Target, the bacterial protein CrdC: MEPPGHVRGMLLCHAGPHRLAFHAHEVASIASPSGHAAASARRAFHETEGSARVLVSASGGAVGVDALEIDAEPHRVLPAPPVTVRASGGSLQGFVMARGALWPLVGLADFERFLRGHPGEGA

Starting nanobody binder, numbered sequentially along its chain: QVQLVESGGGLVQAGGSLRLSCAASGFTSTLKIMNWFRRAPGKEREFVAAILVKEGRAFYTDSVQGRFTISRDHAKNTVSLQMNSLRPEDTAVYYCAANRSGRLDDVDYWGQGTRVTVSA

Backbone model:
């Protein structure tokens, strides 16, 4: 059982030079970008679109990422400023320290919806 | 060093089932992920399933979700892939793989592969 204020099981991902973390339990499958028309997480950071992997939720929403690492350990979730949460369309849940770096923890479904509302020019 | 040996491949008709097994030997206490990958004729090797050694959580590629089950026997250092409702597109050489890190693409050890053929 994970301690309160913690997350256990994350996918640590990259979108260009940017870090993102997703809850492992939200990811129903991991697919190749060939055959998937998933928006790239790079779009949230105004990077040129591109993906090496696609994270697929149980609802079928999909987000493309460049790289991923599975982290099974519990991590403390640090609060995010309310203004930052609003700027993310509510997808940002907090921050996690892992691998010597700070990772924004986002909800997969909320983030996919955020990307749909902000189409990139390279899409 | 870790050695991985696959078994259980063969010919099966579409709609059938097959169970692959992978025996791990050597310094297996360092492993964090055990996986199955596959390579279909003329295609790149692709991820099929992974299981976290300590936690038991499994991940699958979308085309096999709900049909394949990865499981691990801690006592025997084996990982299995139960493949149900097989389709011709599941035809491939299946590889057991293991990682010492949580990075999915950072595979340290590969088996030799076992061929699965699914006939229409």

All structures and binding outcomes here are computational predictions, and none has been measured.

## Design 1

In the binder's CDR2, K54 grazes target E73, E55 rests on target A72 near the like-charged E73, and R57 brushes target A24 and H25. What does K54->R + E55->D + R57->L do?

Result: A predicted gain, and this design becomes the parent. R54 forms a salt bridge with target E73, D55 and L57 make only light contacts, and binder L104 now meets target I30. Better charge pairing may help, but no single replacement can be credited.

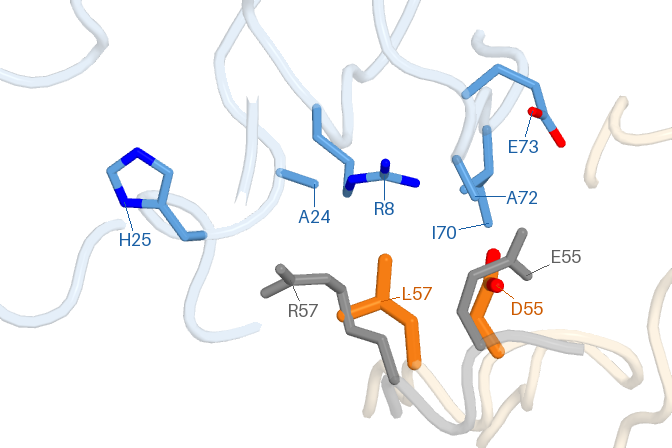
R57->L and E55->D near target A24, I70, A72 and E73, with old side chains gray, new ones orange and target residues blue. Only one of the repeated predictions is pictured each time, with dashes for its possible hydrogen bonds; the text follows the consensus of the predictions, so the two can differ.

## Design 2

Binder I33 and D55 lightly touch target I70 and A72, respectively, while D105 in CDR3 forms a salt bridge with target R53. How does I33->W + D55->I + D105->Y fare?

Result: It is far inferior by the score. No reliable pose emerges, so contacts cannot explain the loss, though removing the charge opposite target R53 is one possible cause.

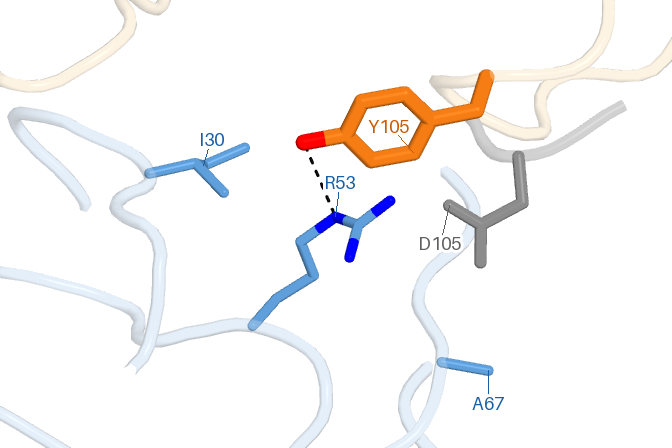
D105->Y beside target I30, R53 and A67.

## Design 3

L52 in the binder's CDR2 lies against target I70. What follows from L52->S?

Result: The design is superior by the score and becomes the parent. S52 only skims target I70 and A72, while binder I33 in CDR1 settles against I70 and binder L104 loses its packing with target I30. The smaller side chain may give I33 room to approach the target.

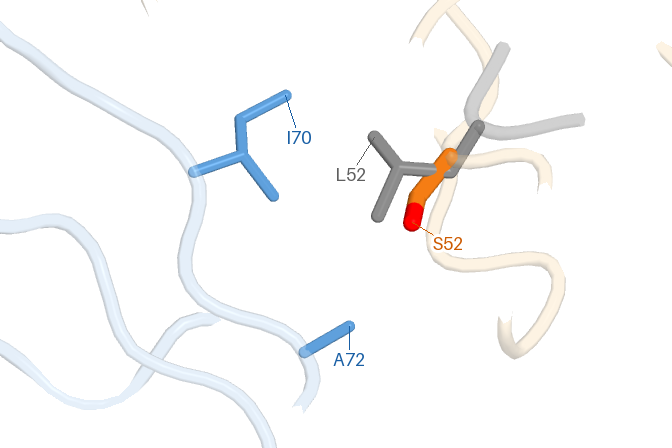
L52->S beside target I70 and A72.

## Design 4

Binder D105 pairs its negative charge with target R53. What happens with D105->W alone?

Result: The predicted loss is large. W105 lies against target I30, R53 and L68, but the salt bridge is gone, as is a backbone hydrogen bond between binder L104 and target L68. Added nonpolar surface apparently cannot make up for these polar links.

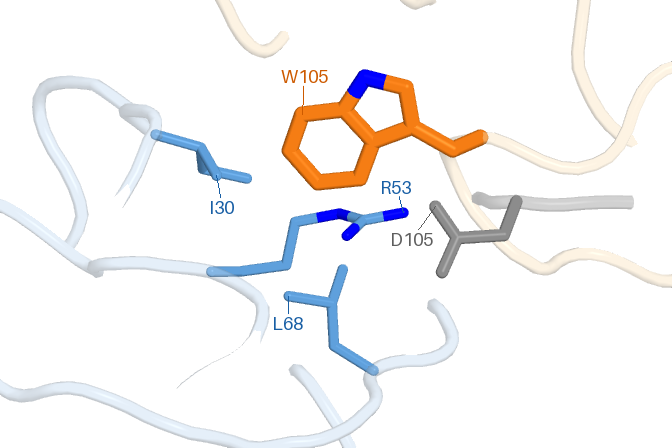
D105->W with target I30, R53 and L68.

## Design 5

In the binder's CDR3, L104 nestles against target L68, and their backbones share a hydrogen bond. What is the effect of L104->K?

Result: A large predicted loss, with no dependable placement of the binder. Lysine probably fits poorly because it brings a charge onto a nonpolar patch.

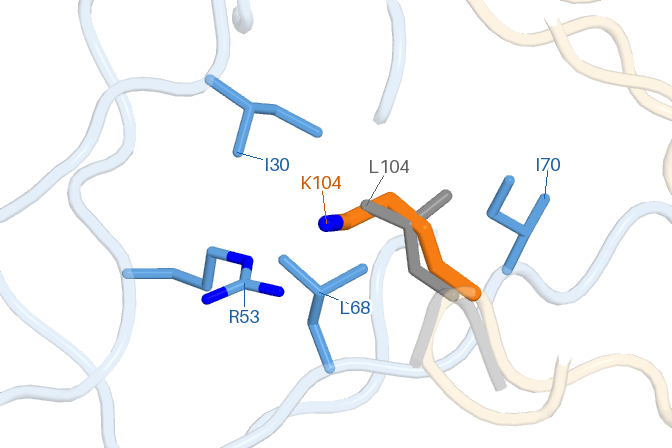
L104->K overlaid on the parent's pose, near target I30, R53, L68 and I70.

## Design 6

Binder G102, also in CDR3, makes a backbone-to-backbone hydrogen bond with target I70. How does G102->V compare with the parent?

Result: The two are about level by the score, and the parent keeps G102. Valine preserves the hydrogen bond and adds contact with target E69. A bond made by the backbone needs no particular side chain, which may explain the tolerance.

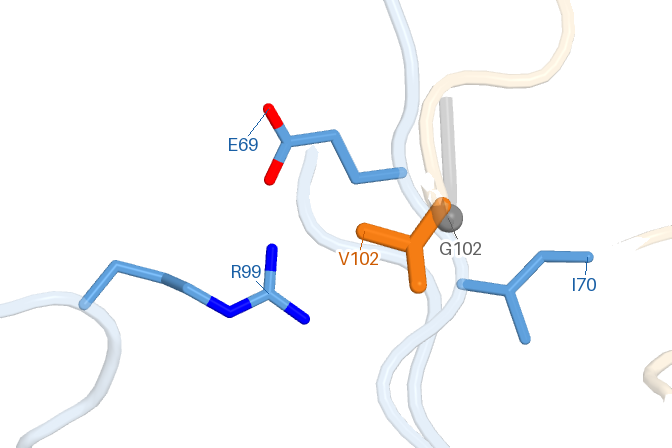
G102->V with target E69, I70 and R99.

## Design 7

F59 in the binder's CDR2 sits among target L11, A24, V27, I30 and I70. Binder R103 leans on target E69, and L104 holds target L68 through both side chain and backbone. What comes of F59->D + R103->Q + L104->W?

Result: This design is far inferior by the score, and its pose is uncertain. Putting aspartate in a hydrophobic pocket is a plausible cause, but the other replacements may also contribute.

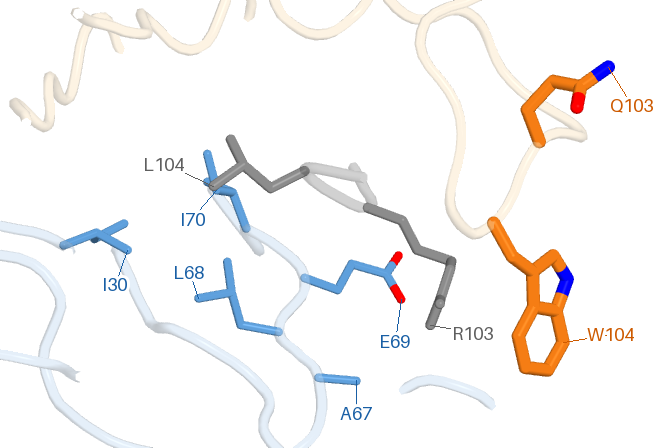
L104->W and R103->Q overlaid on the parent's pose, near target I30, L68, E69 and I70.

## Design 8

Binder D55 now rests against target A72. What does D55->E, a return to the starting residue, bring?

Result: It brings a predicted gain and is carried forward in the parent. E55 keeps the contact with target A72, and binder L57 now packs there too. Yet E55 sits near the like-charged target E73, and binder R54 loses its salt bridge to that residue. The charges do not explain the gain, so packing around A72 may matter more.

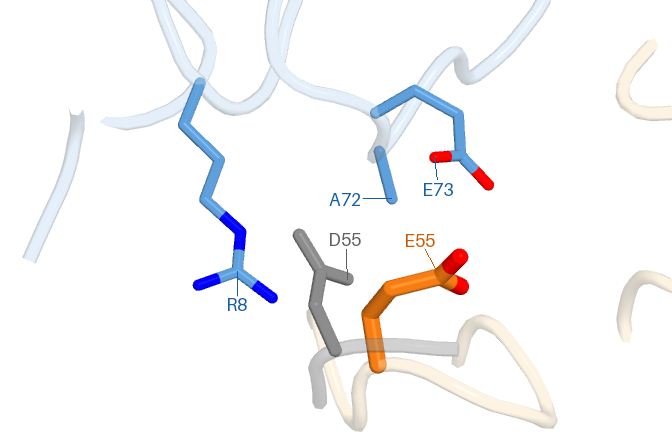
D55->E near target R8, A72 and E73.

## Design 9

L57 in the binder's CDR2 spans target A24 and A72. How does L57->P fare?

Result: The design is inferior by the score. P57 keeps both contacts and adds target G9, but binder E55 no longer lies against target A72 or near E73. Proline restricts the backbone and may reshape the loop unfavorably.

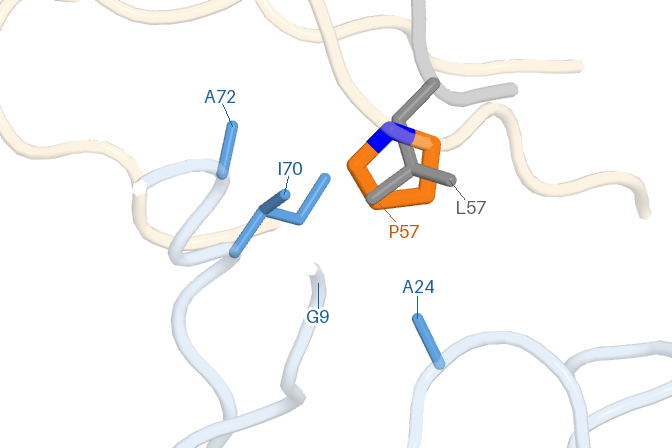
L57->P with target G9, A24, I70 and A72.

## Design 10

Binder A58, between L57 and F59, has no consistent contact with the target. What does A58->T do?

Result: A predicted loss. T58 has no consistent contact either, but binder L57 loses its packing with target A24, while binder R54 and E55 gain salt bridges to target E73 and R8, respectively. The branched threonine may nudge the loop, trading useful packing for less valuable charge pairs.

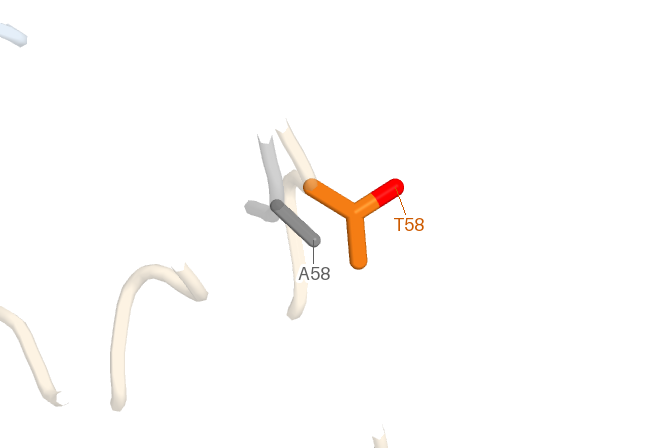
A58->T, with no target residue near enough to be drawn.

## Design 11

Binder S52 grazes target A72, F59 fills the hydrophobic pocket, and L104 touches target I30 as well as L68 in the current parent. What happens with S52->V + F59->Y + L104->F?

Result: There is a large predicted loss, and no trustworthy pose. Tyrosine's hydroxyl or the bulkier ring at 104 could disturb a close fit, though neither effect can be separated from that of V52.

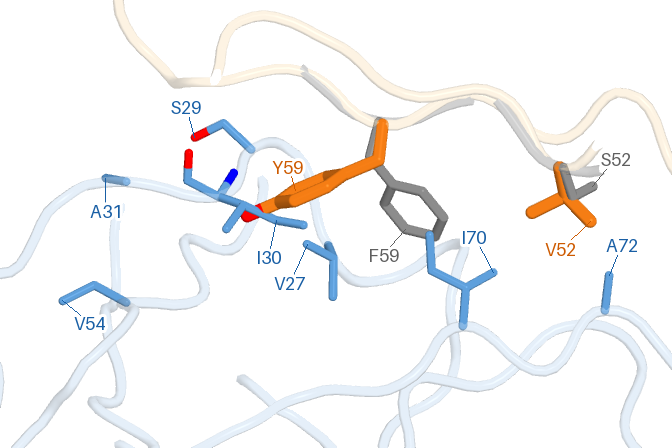
F59->Y and S52->V overlaid on the parent's pose, near target V27, I30, I70 and A72.

## Design 12

Binder I33 and F59 both contact target I70, with F59 also touching the rest of its pocket, and binder R103 forms a salt bridge with target E69. Where does I33->V + F59->N + R103->Y stand against the parent?

Result: It is far inferior by the score. The binder cannot be placed reliably, so the cause is unclear. Losing the ring at 59 and the positive charge at 103 could both be costly.

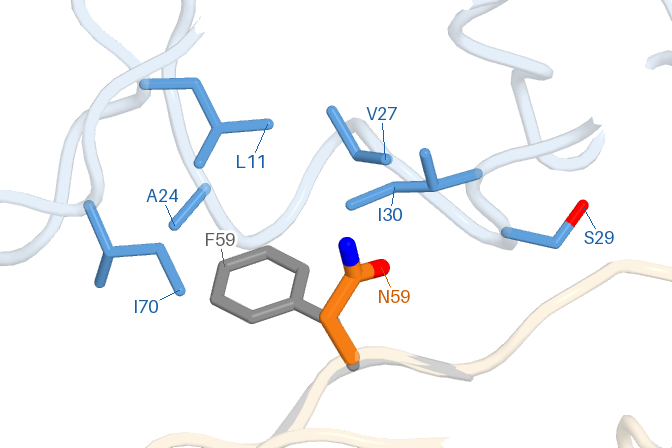
F59->N overlaid on the parent's pose, among target L11, A24, V27, I30 and I70.

## Design 13

The ring of binder F59 touches target L11, A24, V27, I30 and I70. What is the effect of F59->H alone?

Result: A large predicted loss, and the pose shifts. H59 hydrogen-bonds to the backbone of target I30 and lies against I30, A31, S32 and R53. Binder L57 trades target A24 and A72 for V27, while binder K32 and R54 approach the like charges of target R99 and R8, respectively. Histidine is aromatic but smaller and more polar, which suggests that the pocket needs phenylalanine's nonpolar bulk.

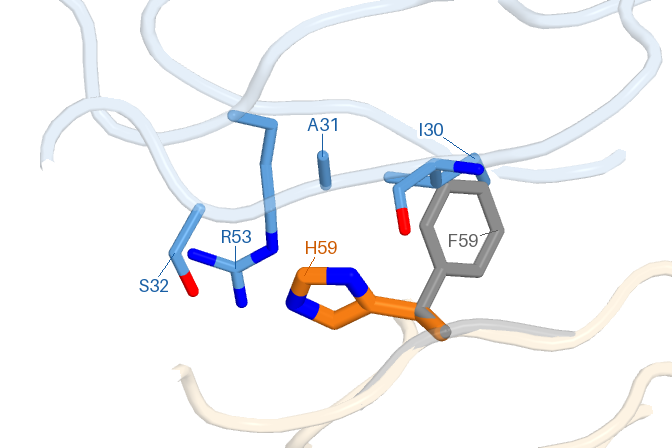
F59->H with the parent overlaid on the new pose, near target I30, A31, S32 and R53.

## Design 14

Binder L57 rests on target A24 and A72. Binder G102 and L104 bond to the backbones of target I70 and L68, respectively, and L104's side chain meets target I30 and L68. What follows from L57->V + G102->S + L104->P?

Result: By the score it is far inferior, with no clear pose. Proline lacks a backbone NH and could break the pairing with target L68, although that replacement is not tested alone.

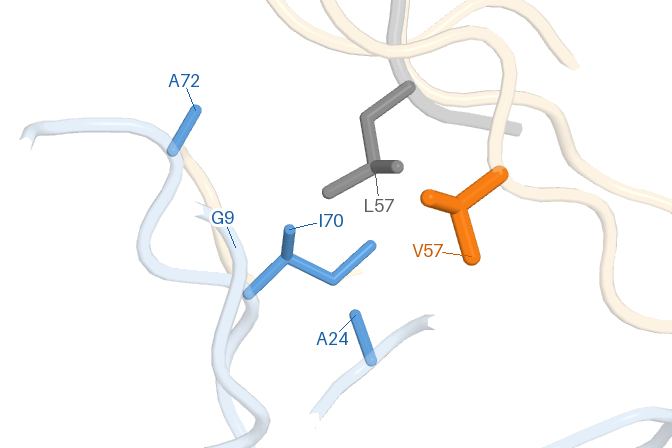
L57->V with target G9, A24, I70 and A72.

## Design 15

Binder R103 lies along target E69 and forms a salt bridge with it. How does R103->S fare?

Result: This single replacement gives a large predicted loss. S103 only brushes target L68 and E69, though binder L104 gains contact with target I70. Arginine's reach and positive charge probably both suit E69, and serine offers neither.

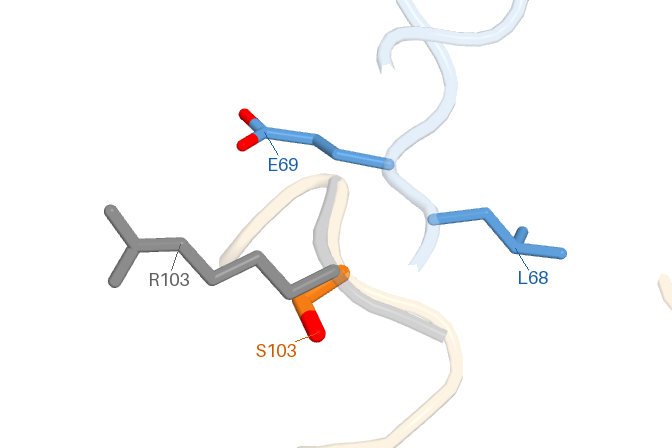
R103->S beside target L68 and E69.

## Design 16

Binder L57 contacts target A24 and A72, G102 bonds to the backbone of target I70, and L104 sits against target I30 and L68. What comes of L57->W + G102->A + L104->V?

Result: The design is far inferior by the score. W57 contacts target R8, G9 and A72 but no longer A24, and A102 touches target E69 and I70. V104 trades target I30 for I70, and binder F59 loses target V27. Both CDR3 backbone bonds survive, so altered packing is the likely cause. Since position 102 tolerates valine, W57 and V104 are the stronger suspects, but neither is isolated.

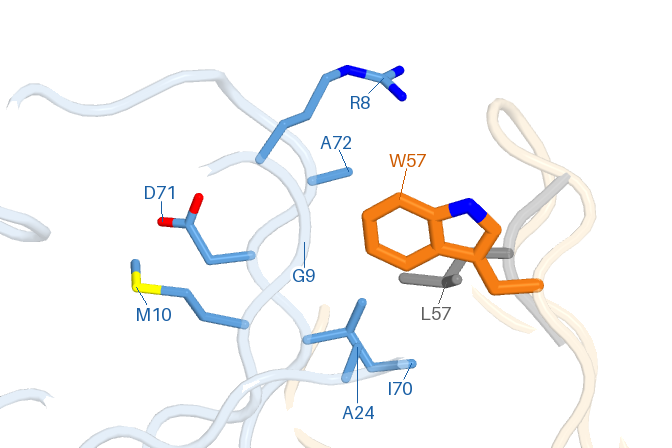
L57->W near target R8, G9, A24 and A72.

## What CrdC wants from a binder

The best overall is design 8, which carries L52->S + K54->R + R57->L relative to the start. It is far superior to the starting binder by the score, and its interface is predicted with confidence.

Its sequence: QVQLVESGGGLVQAGGSLRLSCAASGFTSTLKIMNWFRRAPGKEREFVAAISVREGLAFYTDSVQGRFTISRDHAKNTVSLQMNSLRPEDTAVYYCAANRSGRLDDVDYWGQGTRVTVSA

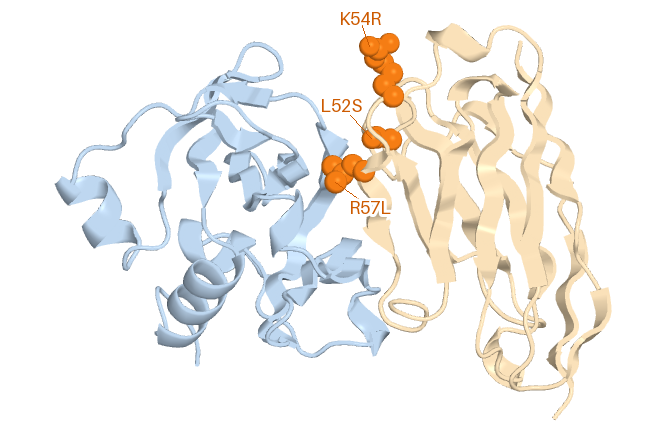
The final complex, with the target pale blue, the binder pale orange and side chains that differ from the start as orange spheres.

The predictions favor phenylalanine at binder position 59, in the pocket formed by target L11, A24, V27, I30 and I70. In CDR3 they favor a long positive side chain at 103 for target E69, leucine at 104 for target I30 and L68, and a small acidic residue at 105 for target R53. A single replacement at each of these positions gives a large predicted loss.

Backbone hydrogen bonds frame this core, joining binder G102 to target I70, L104 to target L68, and Y60 to target I30. Position 102 also accepts valine. The binder's framework adds contacts whose importance is untested: F47 and T61 with target I30, D62 with target A31 and H36, and Q65 with target S29.

Around the core, the predictions favor a small serine at binder position 52, with I33 against target I70, and glutamate over aspartate at 55. Leucine at 57 covers target A24 and A72, and alanine is preferred to threonine at 58. R54 is retained, but its own contribution is unknown.

The predictions argue against polar side chains at binder positions 59 and 104, proline at 57, and giving up the charges at 103 and 105. They also suggest that extra salt bridges from CDR2 are not worth a loss of packing against target A24 and A72.